User: How does a small helical protein grip a surface that mixes greasy side chains with polar strand backbone? The target is a methyltransferase family protein from Cytobacillus.

Target sequence: MQRGNDTINGWTIDLLKIEENDVLLEVGISNGSTLNRIVNNTRVGKIWGLDLSNEMIKEAKKKNKKYIEDGFVELHKGNIISLPYTDSVFDKVLSVHTLYFWTDINQGFSEIHRVLKPGGKLFLSITINHKWKKCEGQKALIYYTQTR

Starting minibinder: NDEALEEVVEAAIELLEDLIEEAQSLAESEDEEDNKRILKLLPSAVLLAQFIEALENGDDNAEEIFKKISKSMDPDKVEKLEKAFKKYKKSKQ

Backbone model:
Amino acid sequence: MQRGNDTINGWTIDLLKIEENDVLLEVGISNGSTLNRIVNNTRVGKIWGLDLSNEMIKEAKKKNKKYIEDGFVELHKGNIISLPYTDSVFDKVLSVHTLYFWTDINQGFSEIHRVLKPGGKLFLSITINHKWKKCEGQKALIYYTQTR
Amino acid sequence: NDEALEEVVEAAIELLEDLIEEAQSLAESEDEEDNKRILKLLPSAVLLAQFIEALENGDDNAEEIFKKISKSMDPDKVEKLEKAFKKYKKSKQ
Repeated sequence: MQRGNDTINGWTIDLLKIEENDVLLEVGISNGSTLNRIVNNTRVGKIWGLDLSNEMIKEAKKKNKKYIEDGFVELHKGNIISLPYTDSVFDKVLSVHTLYFWTDINQGFSEIHRVLKPGGKLFLSITINHKWKKCEGQKALIYYTQTR
Repeated sequence: NDEALEEVVEAAIELLEDLIEEAQSLAESEDEEDNKRILKLLPSAVLLAQFIEALENGDDNAEEIFKKISKSMDPDKVEKLEKAFKKYKKSKQ
């Protein structure tokens, strides 16, 4: 088992293999903590953030104010089933702990497939909990490489 | 009741872990058809994650989610989960 929440976030960032000037999308940013950590610890070119919740976008804007002003971060309210982006924009798409709120799973993956560049990668982080075994949640990542 | 819930959650986690392992193996393949198979696995993995969450929270929609899981996966792969879920539902009567 890896270390606690900070270790898991760091582990996820390392697995993304973010390259200089990558264009990244995080779907389901909540308060923007993961997005903030990425922009602090990598040379990402730009990271876009999407959440259904106005309240979460508001919090994420406060947390990332400097990076938004500098043009490294751009946040939108939106739904995974109808992404407000054109085709083949992103090098990497990340979804951390947000799969539980997808209203149309197939449409969500269709939209991700559409906005990823050929060769771009999707990273899904899933927390698996065993509350009756008195252990911390297990993390699992699913990777997909866009081939079209 | 708690035992039945734990059994169904465990079976769902096992199945989800199997799907994750398969998806990771396919992701390492150079074959384009293997990458396309990942896209077919992803909805099932999401449904299993949603099912586990619904069970943990006591949500009323666990049955609806299970029906979607059954449609998306081979019956042989879900047999253990289905047995556990039937037992769990019976324990709630």

Advisor: It has to cover nonpolar groups while replacing the hydrogen bonds that buried polar groups lose with water. The binder's first helix runs past target residues Trp132, Ile128 and Ile142, and its second past Tyr144, Phe109 and Leu99. Residues numbered 99 and above are the target's, and lower numbers here are the binder's. All structures and binding effects are computed estimates, untested by experiment.

User: The starting design is the current lead. True or false: L39D/L42D would outperform it.

Advisor: False, it is predicted to underperform. In the lead, these second-helix leucines cover target rings, Leu39 against Tyr144 and Leu42 against Phe109 and Ile142. The candidate has no reliable placement, plausibly because short carboxylates are costly to dehydrate on a nonpolar surface.

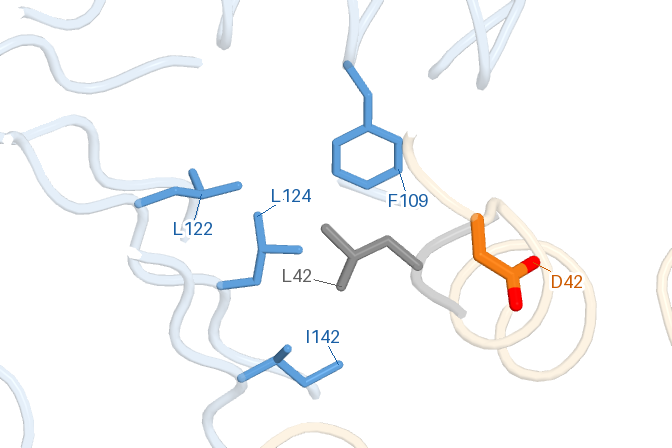
L42D overlaid on the earlier pose near Phe109 and Ile142, with the old side chain gray, the new one orange and target residues blue. Here and below, any dashes link polar atoms that lie close in one sampled model; only those that persist from model to model count as bonds in the text.

User: Does L39E/V46Y make a better binder?

Advisor: No, a worse one in the model. Glu39 trades Tyr144 for Tyr143 and a hydrogen bond to His113. Val46 sits among the target's Leu99, Ile105 and Phe109, whereas Tyr46 reaches Tyr100 and loses Phe109. Nearby, Leu47 and Glu53 lose their packing and Gln50 its bond to Leu99's backbone, suggesting that the ring crowds the second helix.

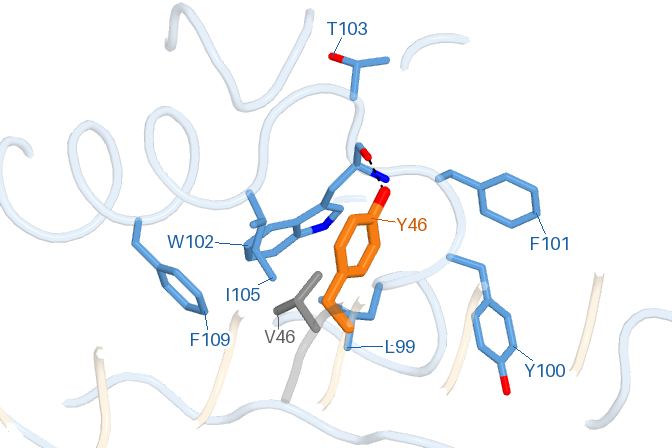
V46Y with target Leu99, Tyr100, Ile105 and Phe109.

User: Does L16E/E53F favor binding or disfavor it?

Advisor: Neither, the prediction suggests. Glu16 on the first helix still touches Ile128, presumably through its methylene groups, and Phe53 on the second meets Tyr100 as glutamate does. Both positions may be tolerant, or the effects may cancel.

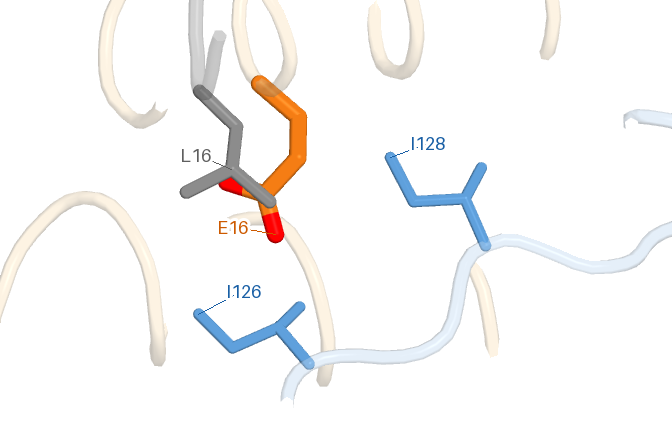
L16E with target Ile126 and Ile128.

User: Rank V9I/Q24R/L42P/P43A against the current lead.

Advisor: The lead is predicted to bind more strongly, and the candidate finds no convincing pose. The mutations affect Val9 against Trp132, Gln24's bond to Leu141's backbone, and Leu42 and Pro43 against Phe109. Proline at 42 could distort the second helix, since it lacks a backbone NH, but it is not tested alone.

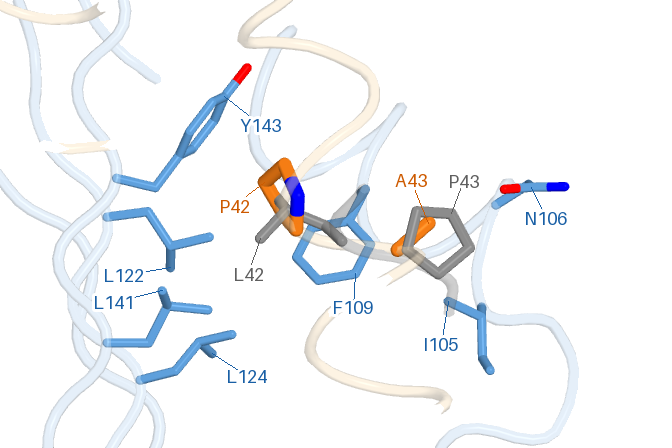
L42P/P43A with target Ile105, Phe109 and Leu124.

User: Is A23F/P43W/V46W/A49V a stronger or weaker binder than the lead?

Advisor: Weaker, by prediction, with no dependable pose. The lead has compact side chains here: Ala23 grazes Ile142, Pro43 and Val46 share Phe109, and Ala49 meets Tyr100. Enlarging them all probably keeps the helices from seating.

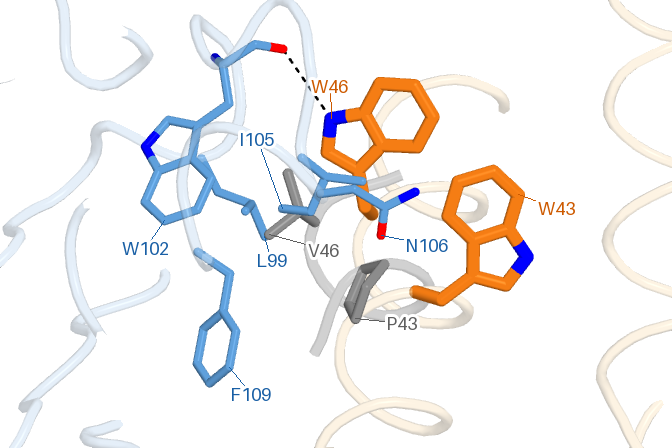
V46W/P43W with target Leu99, Ile105 and Phe109.

User: True or false: L5Y/E10L/I20G/A49V would beat the lead.

Advisor: False, it is expected to fall behind. Tyr5 keeps leucine's contact with Trp132, the previously idle position 10 finds Lys133, and Val49 moves from Tyr100 to Leu99 and Ile126. But Gly20 gives up isoleucine's packing on Ala140 and Ile142, the binder shifts, and Gln24 loses its backbone bond. Glycine may both leave a gap and loosen the first helix.

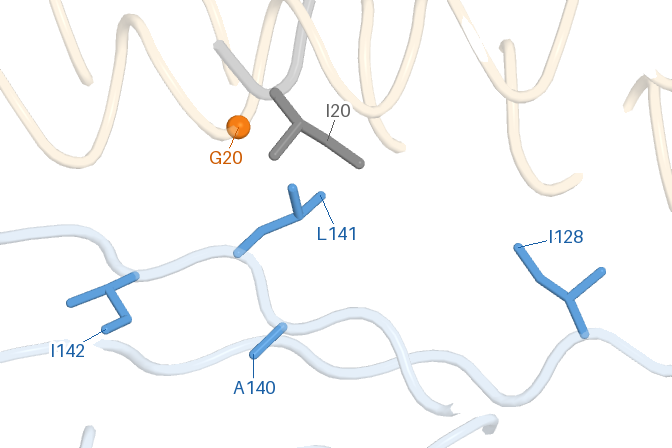
I20G with target Ala140, Leu141 and Ile142.

User: Does L39R/L42K improve the binder?

Advisor: No, the model finds it about the same. Arg39 leaves Tyr144 without a steady new partner, while Lys42 lies against Phe109 and Tyr143. The binder shifts, losing the Ile20 and Gln24 contacts but gaining others, including an Asp59 hydrogen bond to Tyr100. Unlike aspartate, lysine may be long enough to pack its carbons while keeping its charge in water.

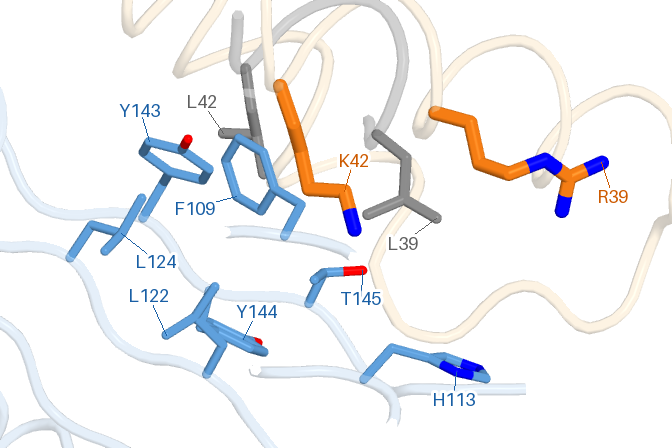
L42K/L39R with target Phe109, Tyr143 and Tyr144.

User: Does E53Q help binding or hinder it?

Advisor: Neither, it seems from the model. Gln53 rests on Tyr100 just as glutamate does, so the negative charge appears dispensable. The starting design remains the lead.

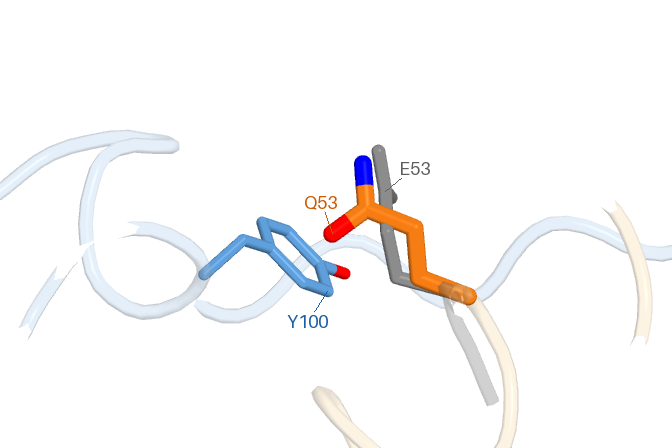
E53Q with target Tyr100.

User: Which binds more strongly, N35Q or the lead?

Advisor: The candidate is predicted to be stronger, and it becomes the current lead. Asn35, early in the second helix, touches only Thr147. Gln35 also packs against Tyr144 and Thr145 and hydrogen-bonds to Thr145's backbone. The extra methylene apparently brings the same amide within reach of the strand. Farther away, Glu56 picks up Trp132.

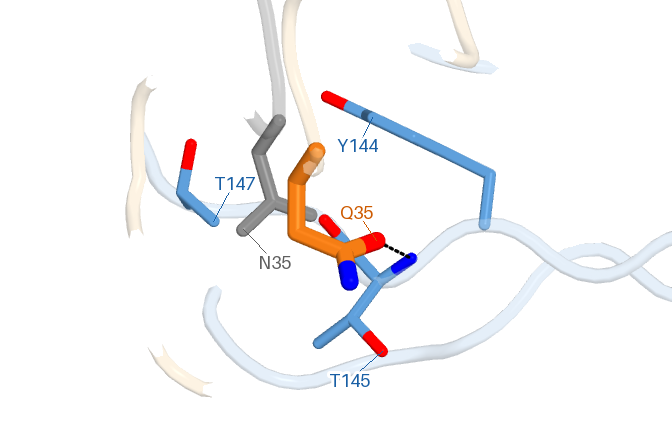
N35Q with target Tyr144, Thr145 and Thr147.

User: Is D2E/A49L stronger or weaker than this lead?

Advisor: Stronger in the prediction, so both mutations carry forward. Ala49 only grazes Tyr100 in that lead, whereas Leu49 nestles against Leu99, Tyr100 and Ile126. Leu42 gains Leu124, though Glu56 loosens its hold on Lys131 and Trp132. Position 2 goes from no steady contact to brushing Trp132. Filling nonpolar space at 49 is the likelier explanation, but the mutations are not separated.

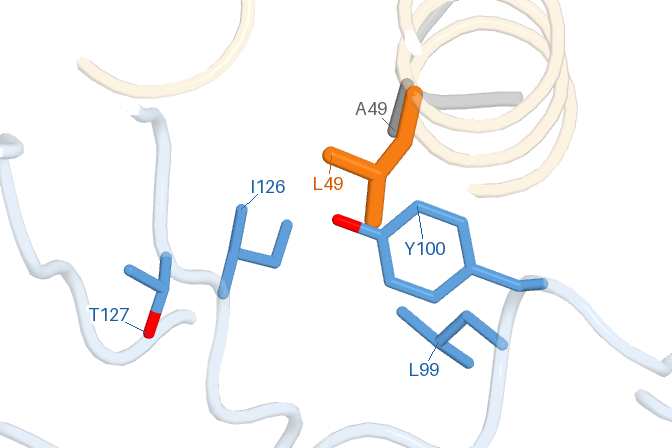
A49L with target Leu99, Tyr100 and Ile126.

User: True or false: V9A/L16D/E53I/E56S would outperform the current lead.

Advisor: False, it is predicted to do far worse. Ala9 retains Trp132, and Ser56 improves on glutamate's glancing contacts with a bond to Lys131's backbone. However, Asp16 scarcely reaches Ile128, Ile53 leaves Tyr100, and Ile13 and Ile20 lose some packing. Aspartate may be too short to supply the nonpolar contact that leucine and glutamate offer at 16.

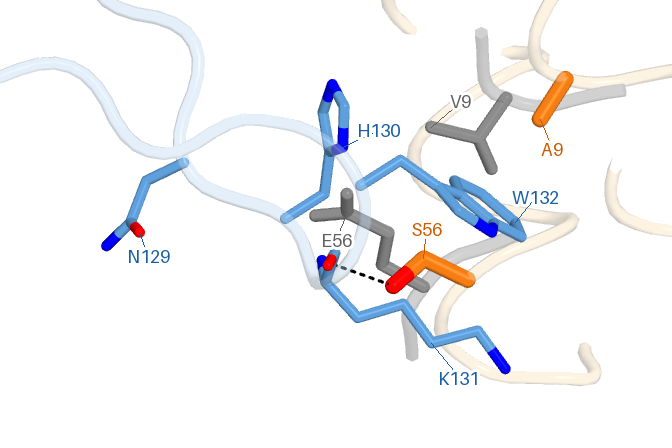
E56S/V9A with target Lys131 and Trp132.

User: Does E6L/A27M/L39S/Q50Y make it a better binder?

Advisor: No, a far worse one by prediction, with no trustworthy placement. In the lead, Glu6 touches Trp132, Ala27 Tyr143 and Leu39 Tyr144, while Gln50 bonds to the backbone of Leu99 and Trp102. A rigid tyrosine is unlikely to reproduce that amide's bonds, though any of these mutations could contribute.

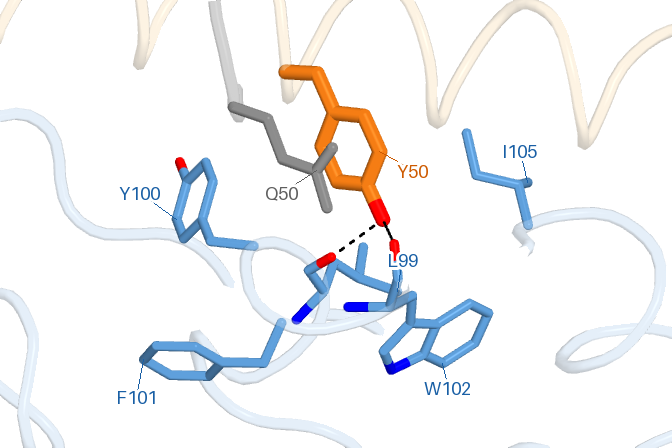
Q50Y with target Leu99, Tyr100 and Trp102.

User: Does L5E/E6G/L42A/E56K favor binding or disfavor it?

Advisor: The model says it disfavors binding. Glu5 keeps Trp132, but Gly6 hardly touches it. Ala42 retains Phe109 while losing Leu124 and Ile142, probably leaving a hollow. Lys56 gains a bond to Asn129's backbone and packs on Trp132, which apparently does not compensate.

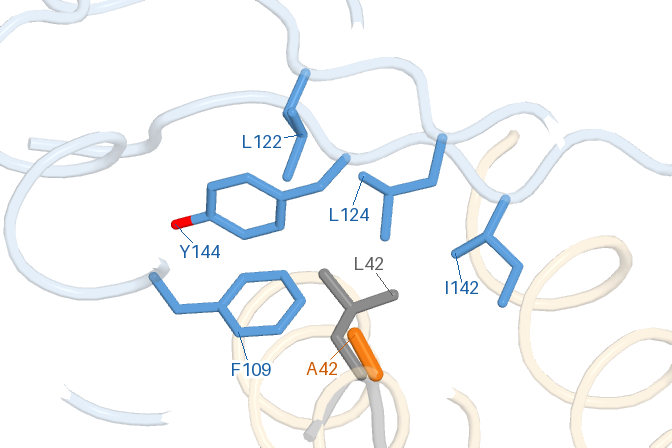
L42A with target Phe109, Leu124 and Ile142.

User: Rank E10D/A27S/V46T/E56N against the lead.

Advisor: The candidate appears stronger in the model and takes over as the current lead. Asp10 turns a faint contact with His130 into a hydrogen bond. Ser27 keeps alanine's packing on Tyr143 and adds a bond to its backbone. Asn56 bonds to Asn129's backbone and leans on Lys131. Thr46, shaped like valine, retains Leu99 and Ile105 but loses Phe109, and Leu49 lets go of Tyr100. Elsewhere, Glu17 bonds to Gln138 and Glu53 to Asn129. Well-placed polar groups plausibly explain the gain, with no single mutation proven responsible.

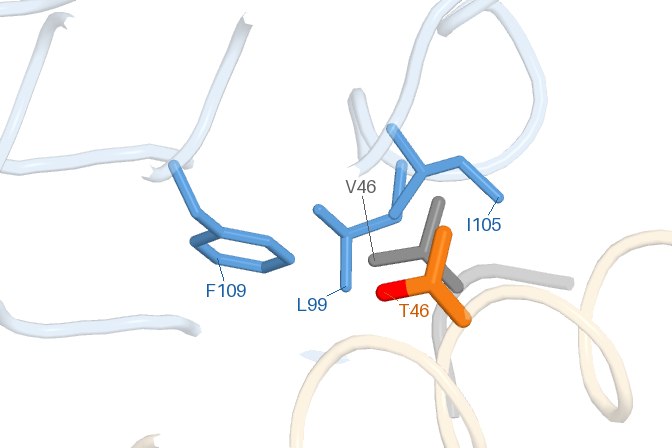
V46T with target Leu99, Ile105 and Phe109.

User: Is Q24N stronger or weaker than that lead?

Advisor: Weaker, the model predicts. Asn24 keeps the bond to Leu141's backbone, but Ser27 loses its bond to Tyr143, and Glu28 in the adjoining loop loses both its bond and its packing there. Maintaining the contact with a shorter side chain may pull these neighbors out of alignment.

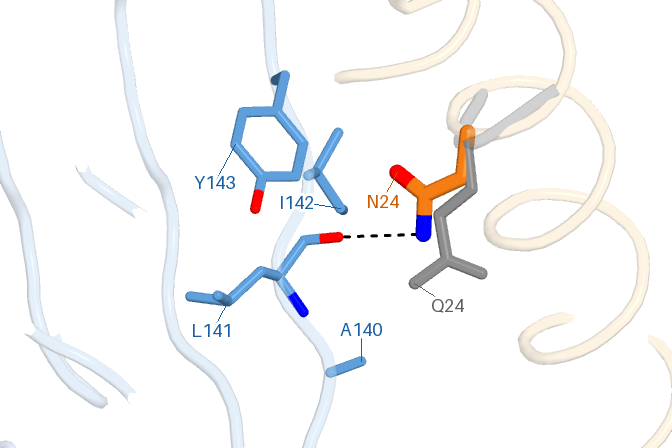
Q24N with target Leu141 and Tyr143.

User: True or false: L5Y/L16R/E17G/E28Q would do better than the lead.

Advisor: False, it is expected to do far worse. Arg16 exchanges packing on Ile128 for a bond to Thr127's backbone, Gly17 abandons Gln138, and Tyr5 and Gln28 only skim Trp132 and Tyr143. The binder shifts: Glu6 and Val9 leave Trp132, and Asp10 swaps His130 for a salt bridge to Lys133. The new polar contacts seem a poor trade for the first helix's original fit.

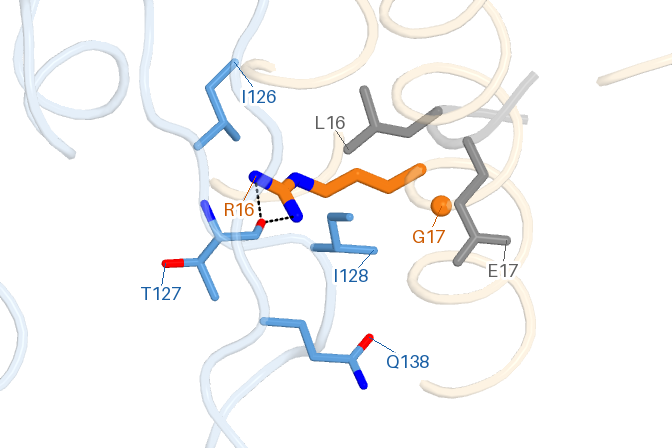
L16R/E17G with target Thr127, Ile128 and Gln138.

User: Does A23V/L47Y give a better binder?

Advisor: No, a far worse one in the prediction. Val23 still meets Ile142 and Tyr47 still meets Ile105, but Glu28 loses packing on Tyr143, Gln35 on Thr145 and Leu42 on Leu124. Extra bulk may disturb the fit, though the contacts do not fully explain so large a drop.

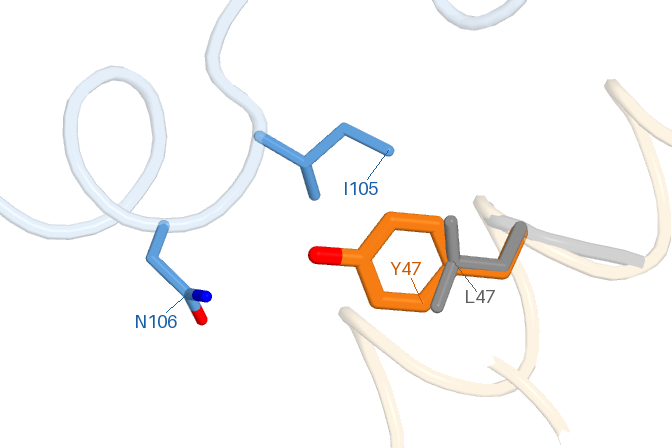
L47Y with target Ile105 and Asn106.

User: Does E17D/Q24E/I38V/L49M help binding or hinder it?

Advisor: It is predicted to hinder binding greatly. Val38 keeps Tyr144, and Met49 keeps Ile126 while adding Leu99. But the shorter Asp17 loses its bond to Gln138, and Glu24 loses the one to Leu141, plausibly because a carboxylate cannot donate to a backbone carbonyl as glutamine can. The Asp10 and Ser27 bonds disappear too.

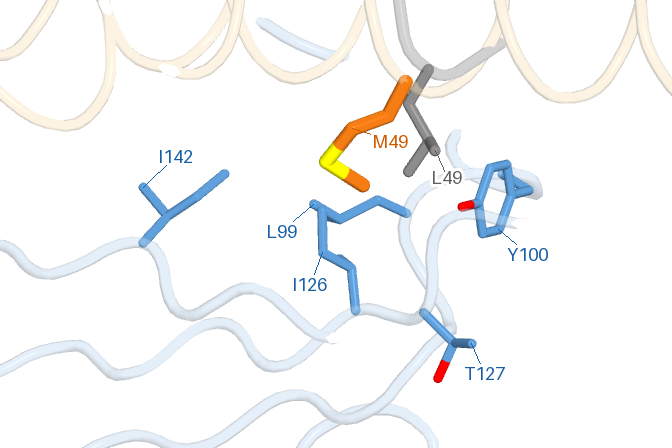
L49M with target Leu99, Tyr100 and Ile126.

User: Which design is best overall?

Advisor: The current lead, which carries D2E/E10D/A27S/N35Q/V46T/A49L/E56N. It is predicted to bind far better than the starting design, with a confidently modeled interface.

Final sequence: NEEALEEVVDAAIELLEDLIEEAQSLSESEDEEDQKRILKLLPSATLLLQFIEALNNGDDNAEEIFKKISKSMDPDKVEKLEKAFKKYKKSKQ

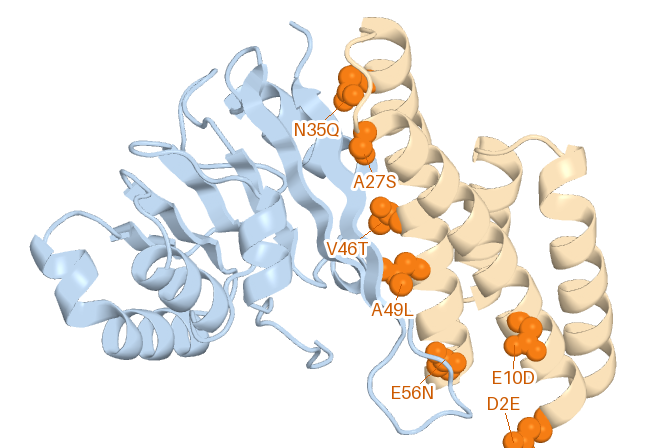
The final complex, with the target pale blue, the binder pale orange and side chains that differ from the start as orange spheres.

User: What does this target want from a binder?

Advisor: The predictions favor closely fitted nonpolar contacts bordered by hydrogen bonds. On the first helix, Leu5, Glu6 and Val9 cover the target's Trp132, Ile13 and Leu16 cover Ile128, and Ile20 covers Ala140 and Ile142. On the second, Ile38 and Leu39 meet Tyr144, Leu42 meets Phe109, Leu124 and Ile142, and Leu49 reaches Ile126. Position 46 appears to suit compact, branched valine or threonine.

Polar side chains need the right reach. The clearest predicted preferences, each from a single mutation, are for glutamine over asparagine at 24 and 35, both bonding to the target's backbone. Ser27, Gln50 and Asn56 add further backbone bonds, while Asp10, Glu17 and Glu28 engage His130, Gln138 and Tyr143. Position 53 seems to accept glutamate or glutamine, and perhaps phenylalanine.

The predictions argue against large rings at 23, 43, 46, 47 and 50, glycine along the first helix's binding face, aspartate at 16, 39 or 42, and proline or alanine at 42. Those cautions are less certain because the mutations come in groups, and long charged side chains at 16, 39 and 42 are sometimes tolerated.